The target is the UPF0102 protein E4H42_03400 from Chromatiales: MEYRRTGLVGQRAEQFAFGYLQKHGLRPIARNFHRRGGEIDLIMLDGECLTFIEVRYRASTAFGSASQTVDFHKQRKIIRTAALFVAQSRRYATHTMRFDIVAIEGSEELNVEWIKDAFRPNNSTL

The starting binder is a nanobody: QVQLVESGGGLVQPGRSLRLSCAASGYNVSGLLMAWYRQAPGKQRELVASILSKTYTDYADSVKGRFTISRDNGKNTVYLQMNSLKPEDTAVYYCNVEYLDYWGQGTQVTVSS

Here is the predicted structure of the unmutated complex.
Amino acid sequence: MEYRRTGLVGQRAEQFAFGYLQKHGLRPIARNFHRRGGEIDLIMLDGECLTFIEVRYRASTAFGSASQTVDFHKQRKIIRTAALFVAQSRRYATHTMRFDIVAIEGSEELNVEWIKDAFRPNNSTL
Amino acid sequence: QVQLVESGGGLVQPGRSLRLSCAASGYNVSGLLMAWYRQAPGKQRELVASILSKTYTDYADSVKGRFTISRDNGKNTVYLQMNSLKPEDTAVYYCNVEYLDYWGQGTQVTVSS
């Protein structure tokens, strides 16, 4: 059972992921970017690559495979929302796009798994 | 249809302070990277400070320790507190929504005795 909370726990996980990615050289563009029907947790630049990041959190390792995937429906929402982001921006129209997952796991000590290029538009003509 | 309105500029003596405001309307800029730029006569527009959140700010080396960027998401407004002003800070200051590449009209800051 995997979920993202909007309360204190969700904020801590997202902030932890943000700090981790900054430490690895990514520069922030936006957070909690909302459009009709979709949301992107973090939008950051990895060099010339425009990276759209989904943050996942689990307090326990009891469900071992929970950090691996974003379901297809969620992926489509993220991809659509990213397309809207790029369409509204003159600054990033020619940047390469990438969709990453940052999985945060644990309670007392947090472990990070950064899955670069975790999914792509399957039927996209982007 | 973002509108950005800068205010708070003026003529001040060296060593004094000013606080600039950038009020955004027509779009909720919460969660977006916001920046202050400045342009002195005959020079290129340069980044002064940027802010994403309370815990993410960045500053040009020339203003570190003197300027503080902040935001009030409830008012959809970004601020630049400018302390210990120098003649070299004289410029038109512009507010910018980085991802949208939207700019305000600017507010003049003149630091002169």

The target site spans strand residues R27 to F33 and R35, helix residues Q15, F18, Q22, F85 and Q88, and loop residues S89 to Y92. Numbering is sequential along each chain, not by an antibody scheme. All structures and binding effects are computed, and none has been tested experimentally. Each round swaps binder residues in the template, the best design so far, which is replaced only when a variant improves on it.

Problem: L32 in CDR1 rests against target F33. Is L32N predicted to strengthen or weaken binding?

Solution: It is predicted to weaken it. The variant has no reliable pose, but a polar amide probably suits this aromatic neighbor less than leucine does.

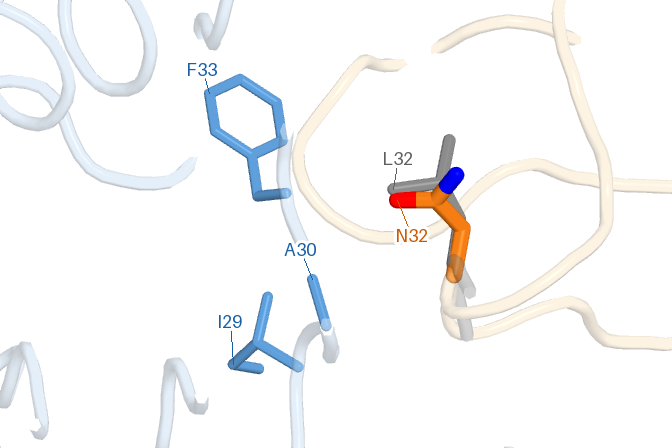
L32N overlaid on the template's pose, with the old side chain gray, the new one orange, and target I29, A30 and F33 blue. Throughout, dashed lines are the polar contacts of just the one model drawn; the description keeps to bonds found in a majority of the models.

Problem: L52 in CDR2 touches target F18, P28, A30 and R31. What is the net effect of L52A?

Solution: A net loss in predicted binding, with the binder's placement uncertain. Alanine is probably too small to cover this largely nonpolar patch.

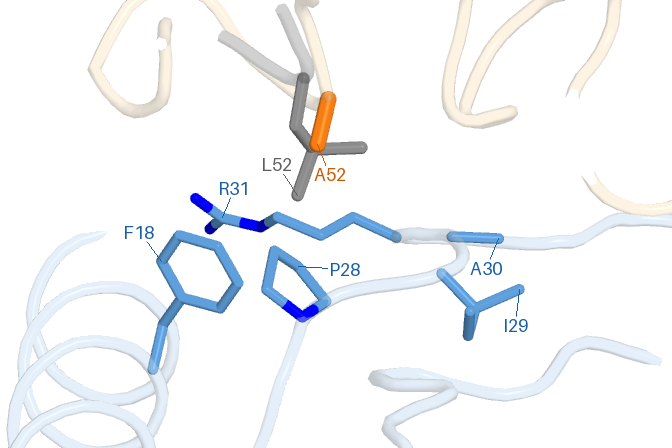
L52A beside target F18 and P28 to R31.

Problem: Y99 in CDR3 lies against target F33, F85, Q88 and S89, hydrogen-bonding to Q88 and, through its backbone, S89. Is binding better after Y99G, or not?

Solution: No, it is predicted to be worse, and no dependable pose emerges. Glycine removes the ring and may also loosen the loop.

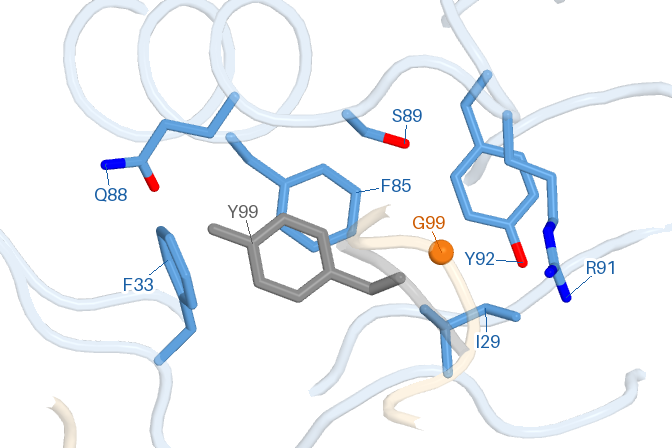
Y99G overlaid on the template's pose, near target F33, F85, Q88 and S89.

Problem: L52F puts a ring where leucine meets target F18, P28, A30 and R31. Should binding strengthen or weaken?

Solution: It is predicted to strengthen greatly, and this variant becomes the template. F52 keeps those partners and adds target I29, suggesting that it fills the patch more completely. Elsewhere, binder Y27 gains target F33 and H34 but loses its hydrogen bond to R35, while binder Y99 leaves target F33 and F85.

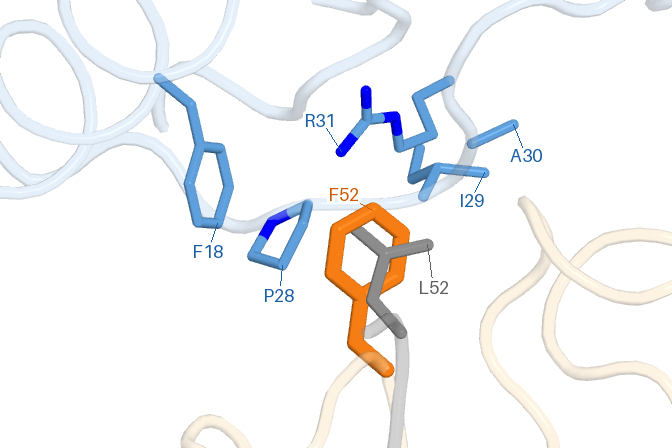
L52F against target F18 and P28 to R31.

Problem: This round combines V29T, T55D and E98D. Binder V29 and T55 have no steady contacts, and E98 in CDR3 grazes target R91. What is the net effect?

Solution: Essentially none is predicted, so the template stays. D98 forms a salt bridge with target R91 and a hydrogen bond with Y92, but binder Y27 loses target F33 and H34. The gains and losses may cancel.

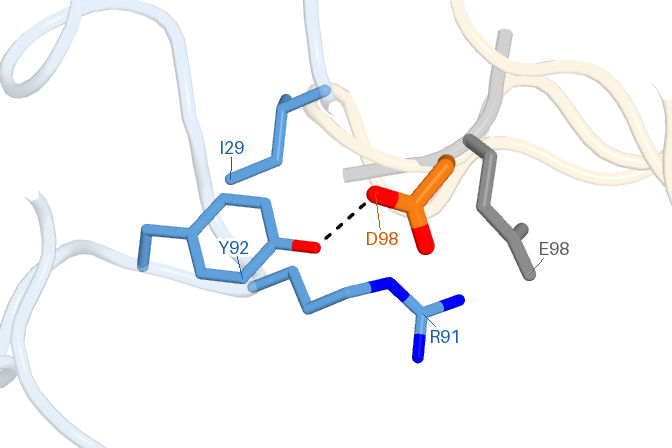
E98D near target I29, R91 and Y92.

Problem: Y27 in CDR1 lies along target F33, H34 and R35, while binder E98 brushes target R91 and binder L100 touches target F85. Is binding better after Y27N, E98G and L100A?

Solution: No, it is predicted to be far worse, with no trustworthy pose. Trimming both loops probably sacrifices contact area, though no single swap can be blamed.

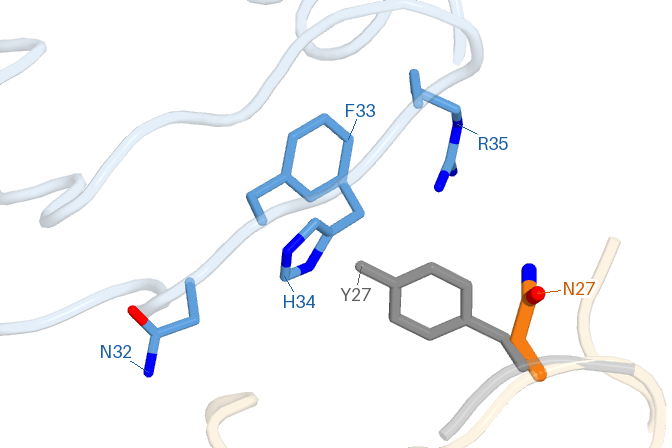
Y27N beside target N32 to R35.

Problem: Binder F52 covers target F18 and P28 to R31. Is F52Y expected to strengthen or weaken binding?

Solution: It is expected to weaken it greatly. No reliable pose shows why, but the added hydroxyl may crowd the patch or be buried without a hydrogen-bond partner.

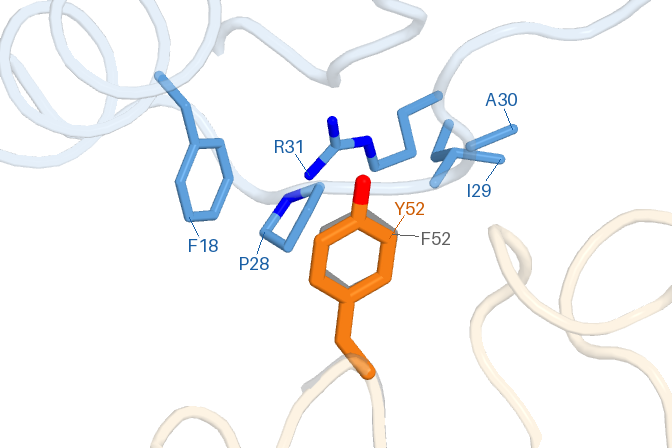
F52Y overlaid on the template's pose, near target F18 and P28 to R31.

Problem: G31 in CDR1 shares a backbone hydrogen bond with target R31, binder T55 has no steady partner, and binder E98 skims target R91. What is the net effect of G31N, T55D and E98D?

Solution: A net gain in predicted binding, and all three swaps enter the template. The pose shifts. N31 keeps the backbone bond and adds packing and a side-chain hydrogen bond to target R31. D98 engages target R91 and Y92, while D55 stays free. Since T55D and E98D made little difference alongside V29T, N31 plausibly matters, though it is not tested alone.

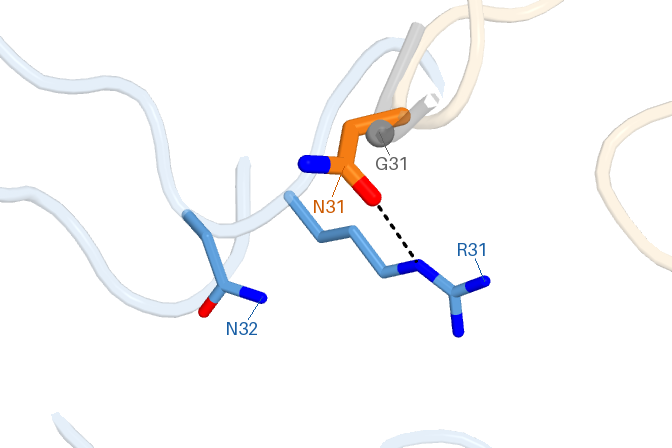
G31N beside target R31 and N32.

Problem: In CDR1, Y27 now only skims target F33, R35 and Q88, binder S30 grazes target R31, and binder L33 holds target I29 by packing and a backbone hydrogen bond. Is binding better after Y27R, S30W and L33I?

Solution: No, the prediction is worse. I33 keeps leucine's contacts and W30 meets target R31 and N32, but binder R27 sits near the equally positive target R35, and binder N31 loses its bond to the target R31 side chain. Either drawback could contribute.

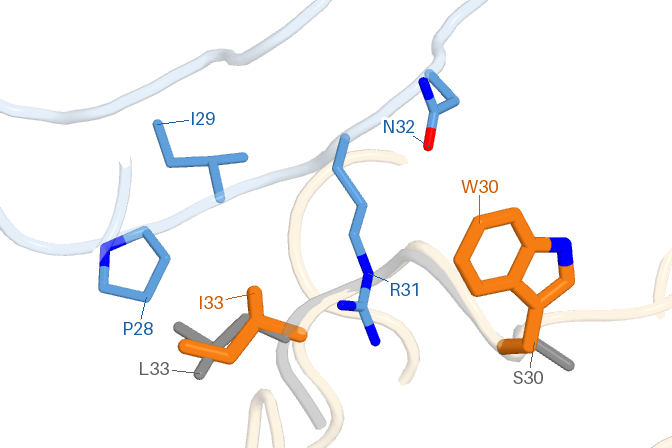
L33I and S30W near target P28, I29, R31 and N32.

Problem: Binder Y99 nestles among target F33, F85, Q88 and S89. Binder Y27 lightly touches target F33, R35 and Q88, as binder L100 does Q88 and R90. Should Y27R, Y99L and L100G together strengthen or weaken binding?

Solution: They are predicted to weaken it sharply, leaving the pose unresolved. Losing the ring is a plausible cause, as with Y99G, but the swaps cannot be separated.

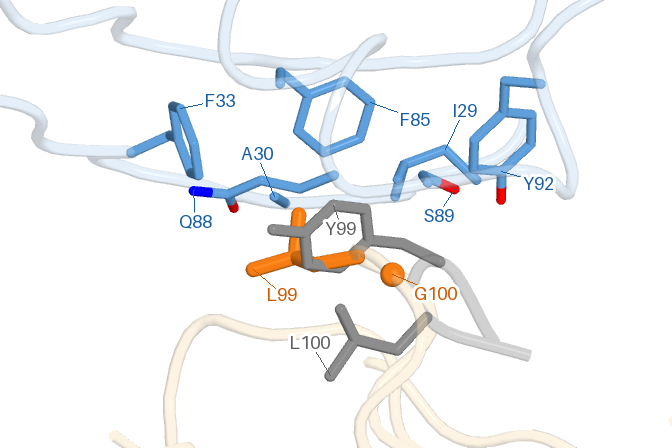
Y99L and L100G near target F33, F85, Q88 and S89.

Problem: Y56 in CDR2 leans on target F18, Q22 and P28. What is the net effect of Y56M?

Solution: A large predicted loss, without a convincing pose. Flexible methionine probably cannot replace a flat ring against the target's phenylalanine and proline.

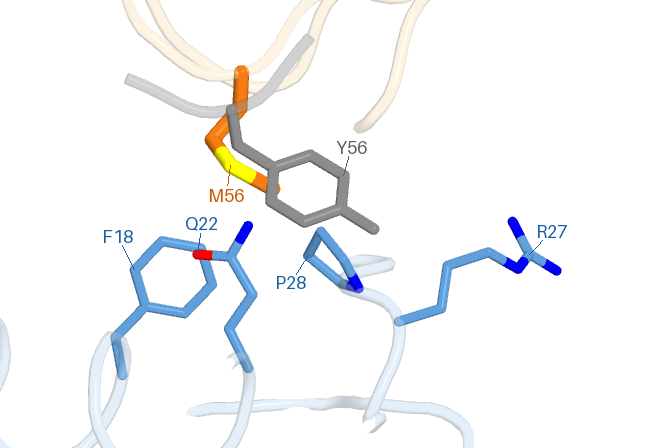
Y56M beside target F18, Q22, R27 and P28.

Problem: Binder F52 spans target F18 and P28 to R31, binder S53 has no steady contact, and binder D98 holds target R91 and Y92. Is binding better after F52L, S53N and D98E?

Solution: No, it is computed to be much worse. L52 misses target I29 and A30, N53 hardly reaches target R31, and E98 retains only the salt bridge to target R91. Thinner contact at both patches probably contributes.

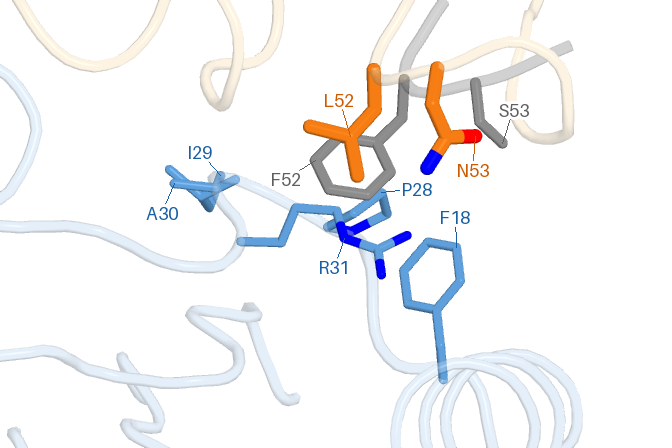
F52L and S53N near target F18 and P28 to R31.

Problem: N28 in CDR1 makes no lasting target contact. Is N28D predicted to strengthen or weaken binding?

Solution: It is predicted to strengthen it, and D28 joins the template. It has no steady partner either, so contacts do not explain the gain. Longer-range attraction to this arginine-rich site is one possibility.

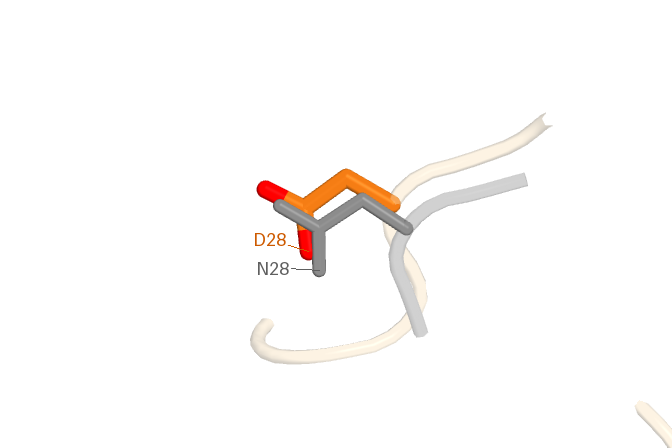
N28D, with no target residue close enough to draw.

Problem: Binder L32 now sits against target A30. What is the net effect of L32E?

Solution: A large loss in predicted binding. E32 only brushes target I29 and A30, and contacts rearrange elsewhere. Taken with L32N, this suggests that the position needs a nonpolar side chain.

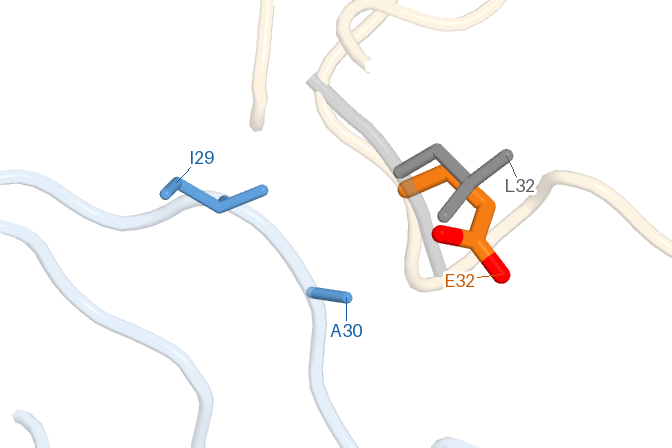
L32E beside target I29 and A30.

Problem: S53 in CDR2 has no regular target partner. Is binding better after S53G, or not?

Solution: No, it is predicted to be worse. G53 just grazes target R31, which does not account for the loss.

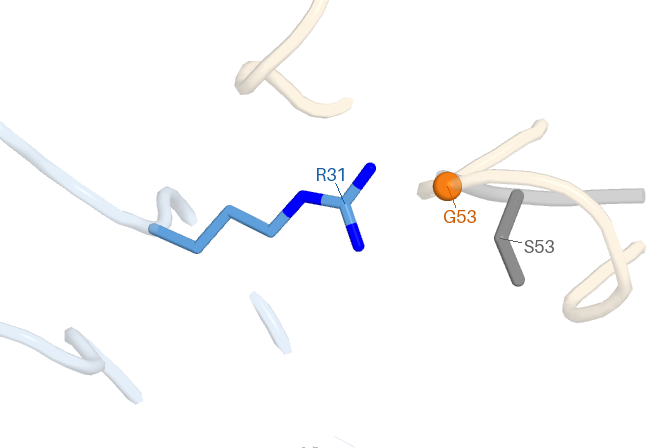
S53G near target R31.

Problem: Binder Y27 and Y99 now both hydrogen-bond to target R35, and Y99 also contacts target F33, F85, Q88 and S89. Binder Y56 meets target F18, Q22 and P28. Should Y27G, Y56H and Y99W strengthen or weaken binding?

Solution: They are predicted to weaken it greatly. G27 has no steady contact, and H56 gains a hydrogen bond to target Q22 but loses P28. W99 still packs but lacks tyrosine's side-chain hydrogen bonds. Aromatic character alone may be insufficient, though this round isolates no swap.

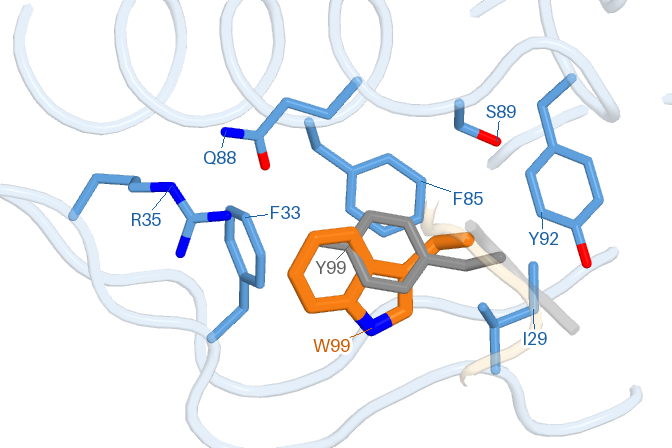
Y99W among target F33, R35, F85, Q88 and S89.

Problem: Binder Y27 hydrogen-bonds to target R35, while S53 and K54 in CDR2 lack steady partners. What is the net effect of Y27I, S53G and K54D?

Solution: A net predicted gain, and all three are kept. I27 makes no steady contact, G53 skims target R31, and D54 skims target Q15 and R31. Binder S30 gains a backbone hydrogen bond to target R31, although framework R71 brings a like charge close to it and binder Y99 loses target Q88. Since S53G alone is unfavorable, its companions probably compensate, perhaps through the charge reversal at 54.

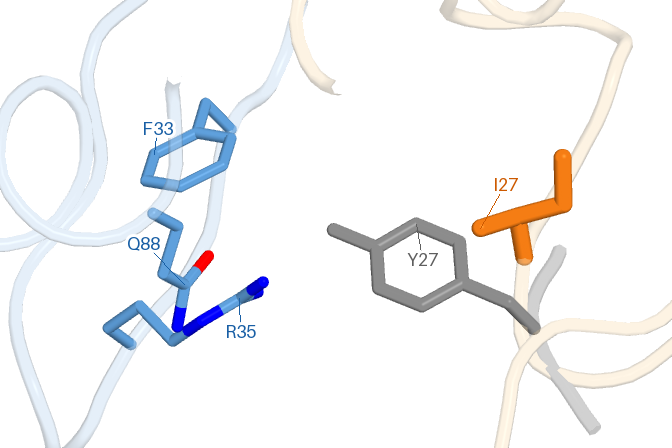
Y27I near target F33, R35 and Q88.

The best design, predicted to bind far better than the start, carries Y27I, N28D, G31N, L52F, S53G, K54D, T55D and E98D: QVQLVESGGGLVQPGRSLRLSCAASGIDVSNLLMAWYRQAPGKQRELVASIFGDDYTDYADSVKGRFTISRDNGKNTVYLQMNSLKPEDTAVYYCNVDYLDYWGQGTQVTVSS

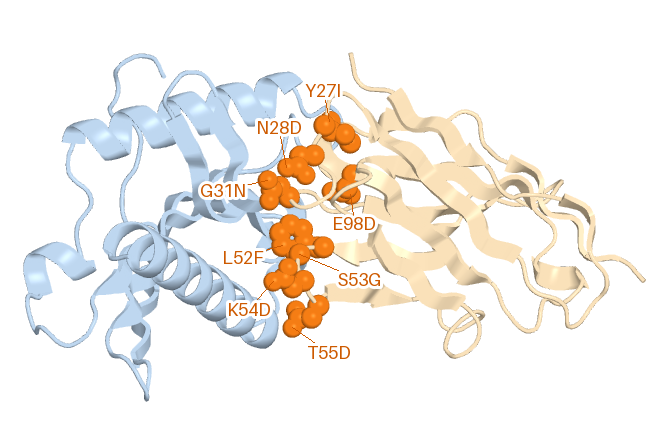
The final complex, with the target pale blue, the binder pale orange, and side chains changed from the start as orange spheres.

For this target, the predictions favor aromatic packing from CDR2, with phenylalanine at 52 and tyrosine at 56 around target F18 and P28. In CDR1 they favor leucine at 32, flanked by N31 and L33, whose backbones pair with the target strand. In CDR3 they favor tyrosine at 99 against target F33 and F85, and the best design bridges to target R91 through D98 and D101. Extra negative charge appears helpful at binder position 28, though acidic swaps do not bring a gain everywhere.

The predictions argue against a polar or charged residue at binder position 32, a smaller or hydroxyl-bearing one at 52, and removing the rings at 56 or 99. Less certainly, they also disfavor a positive charge at 27, beside target R35.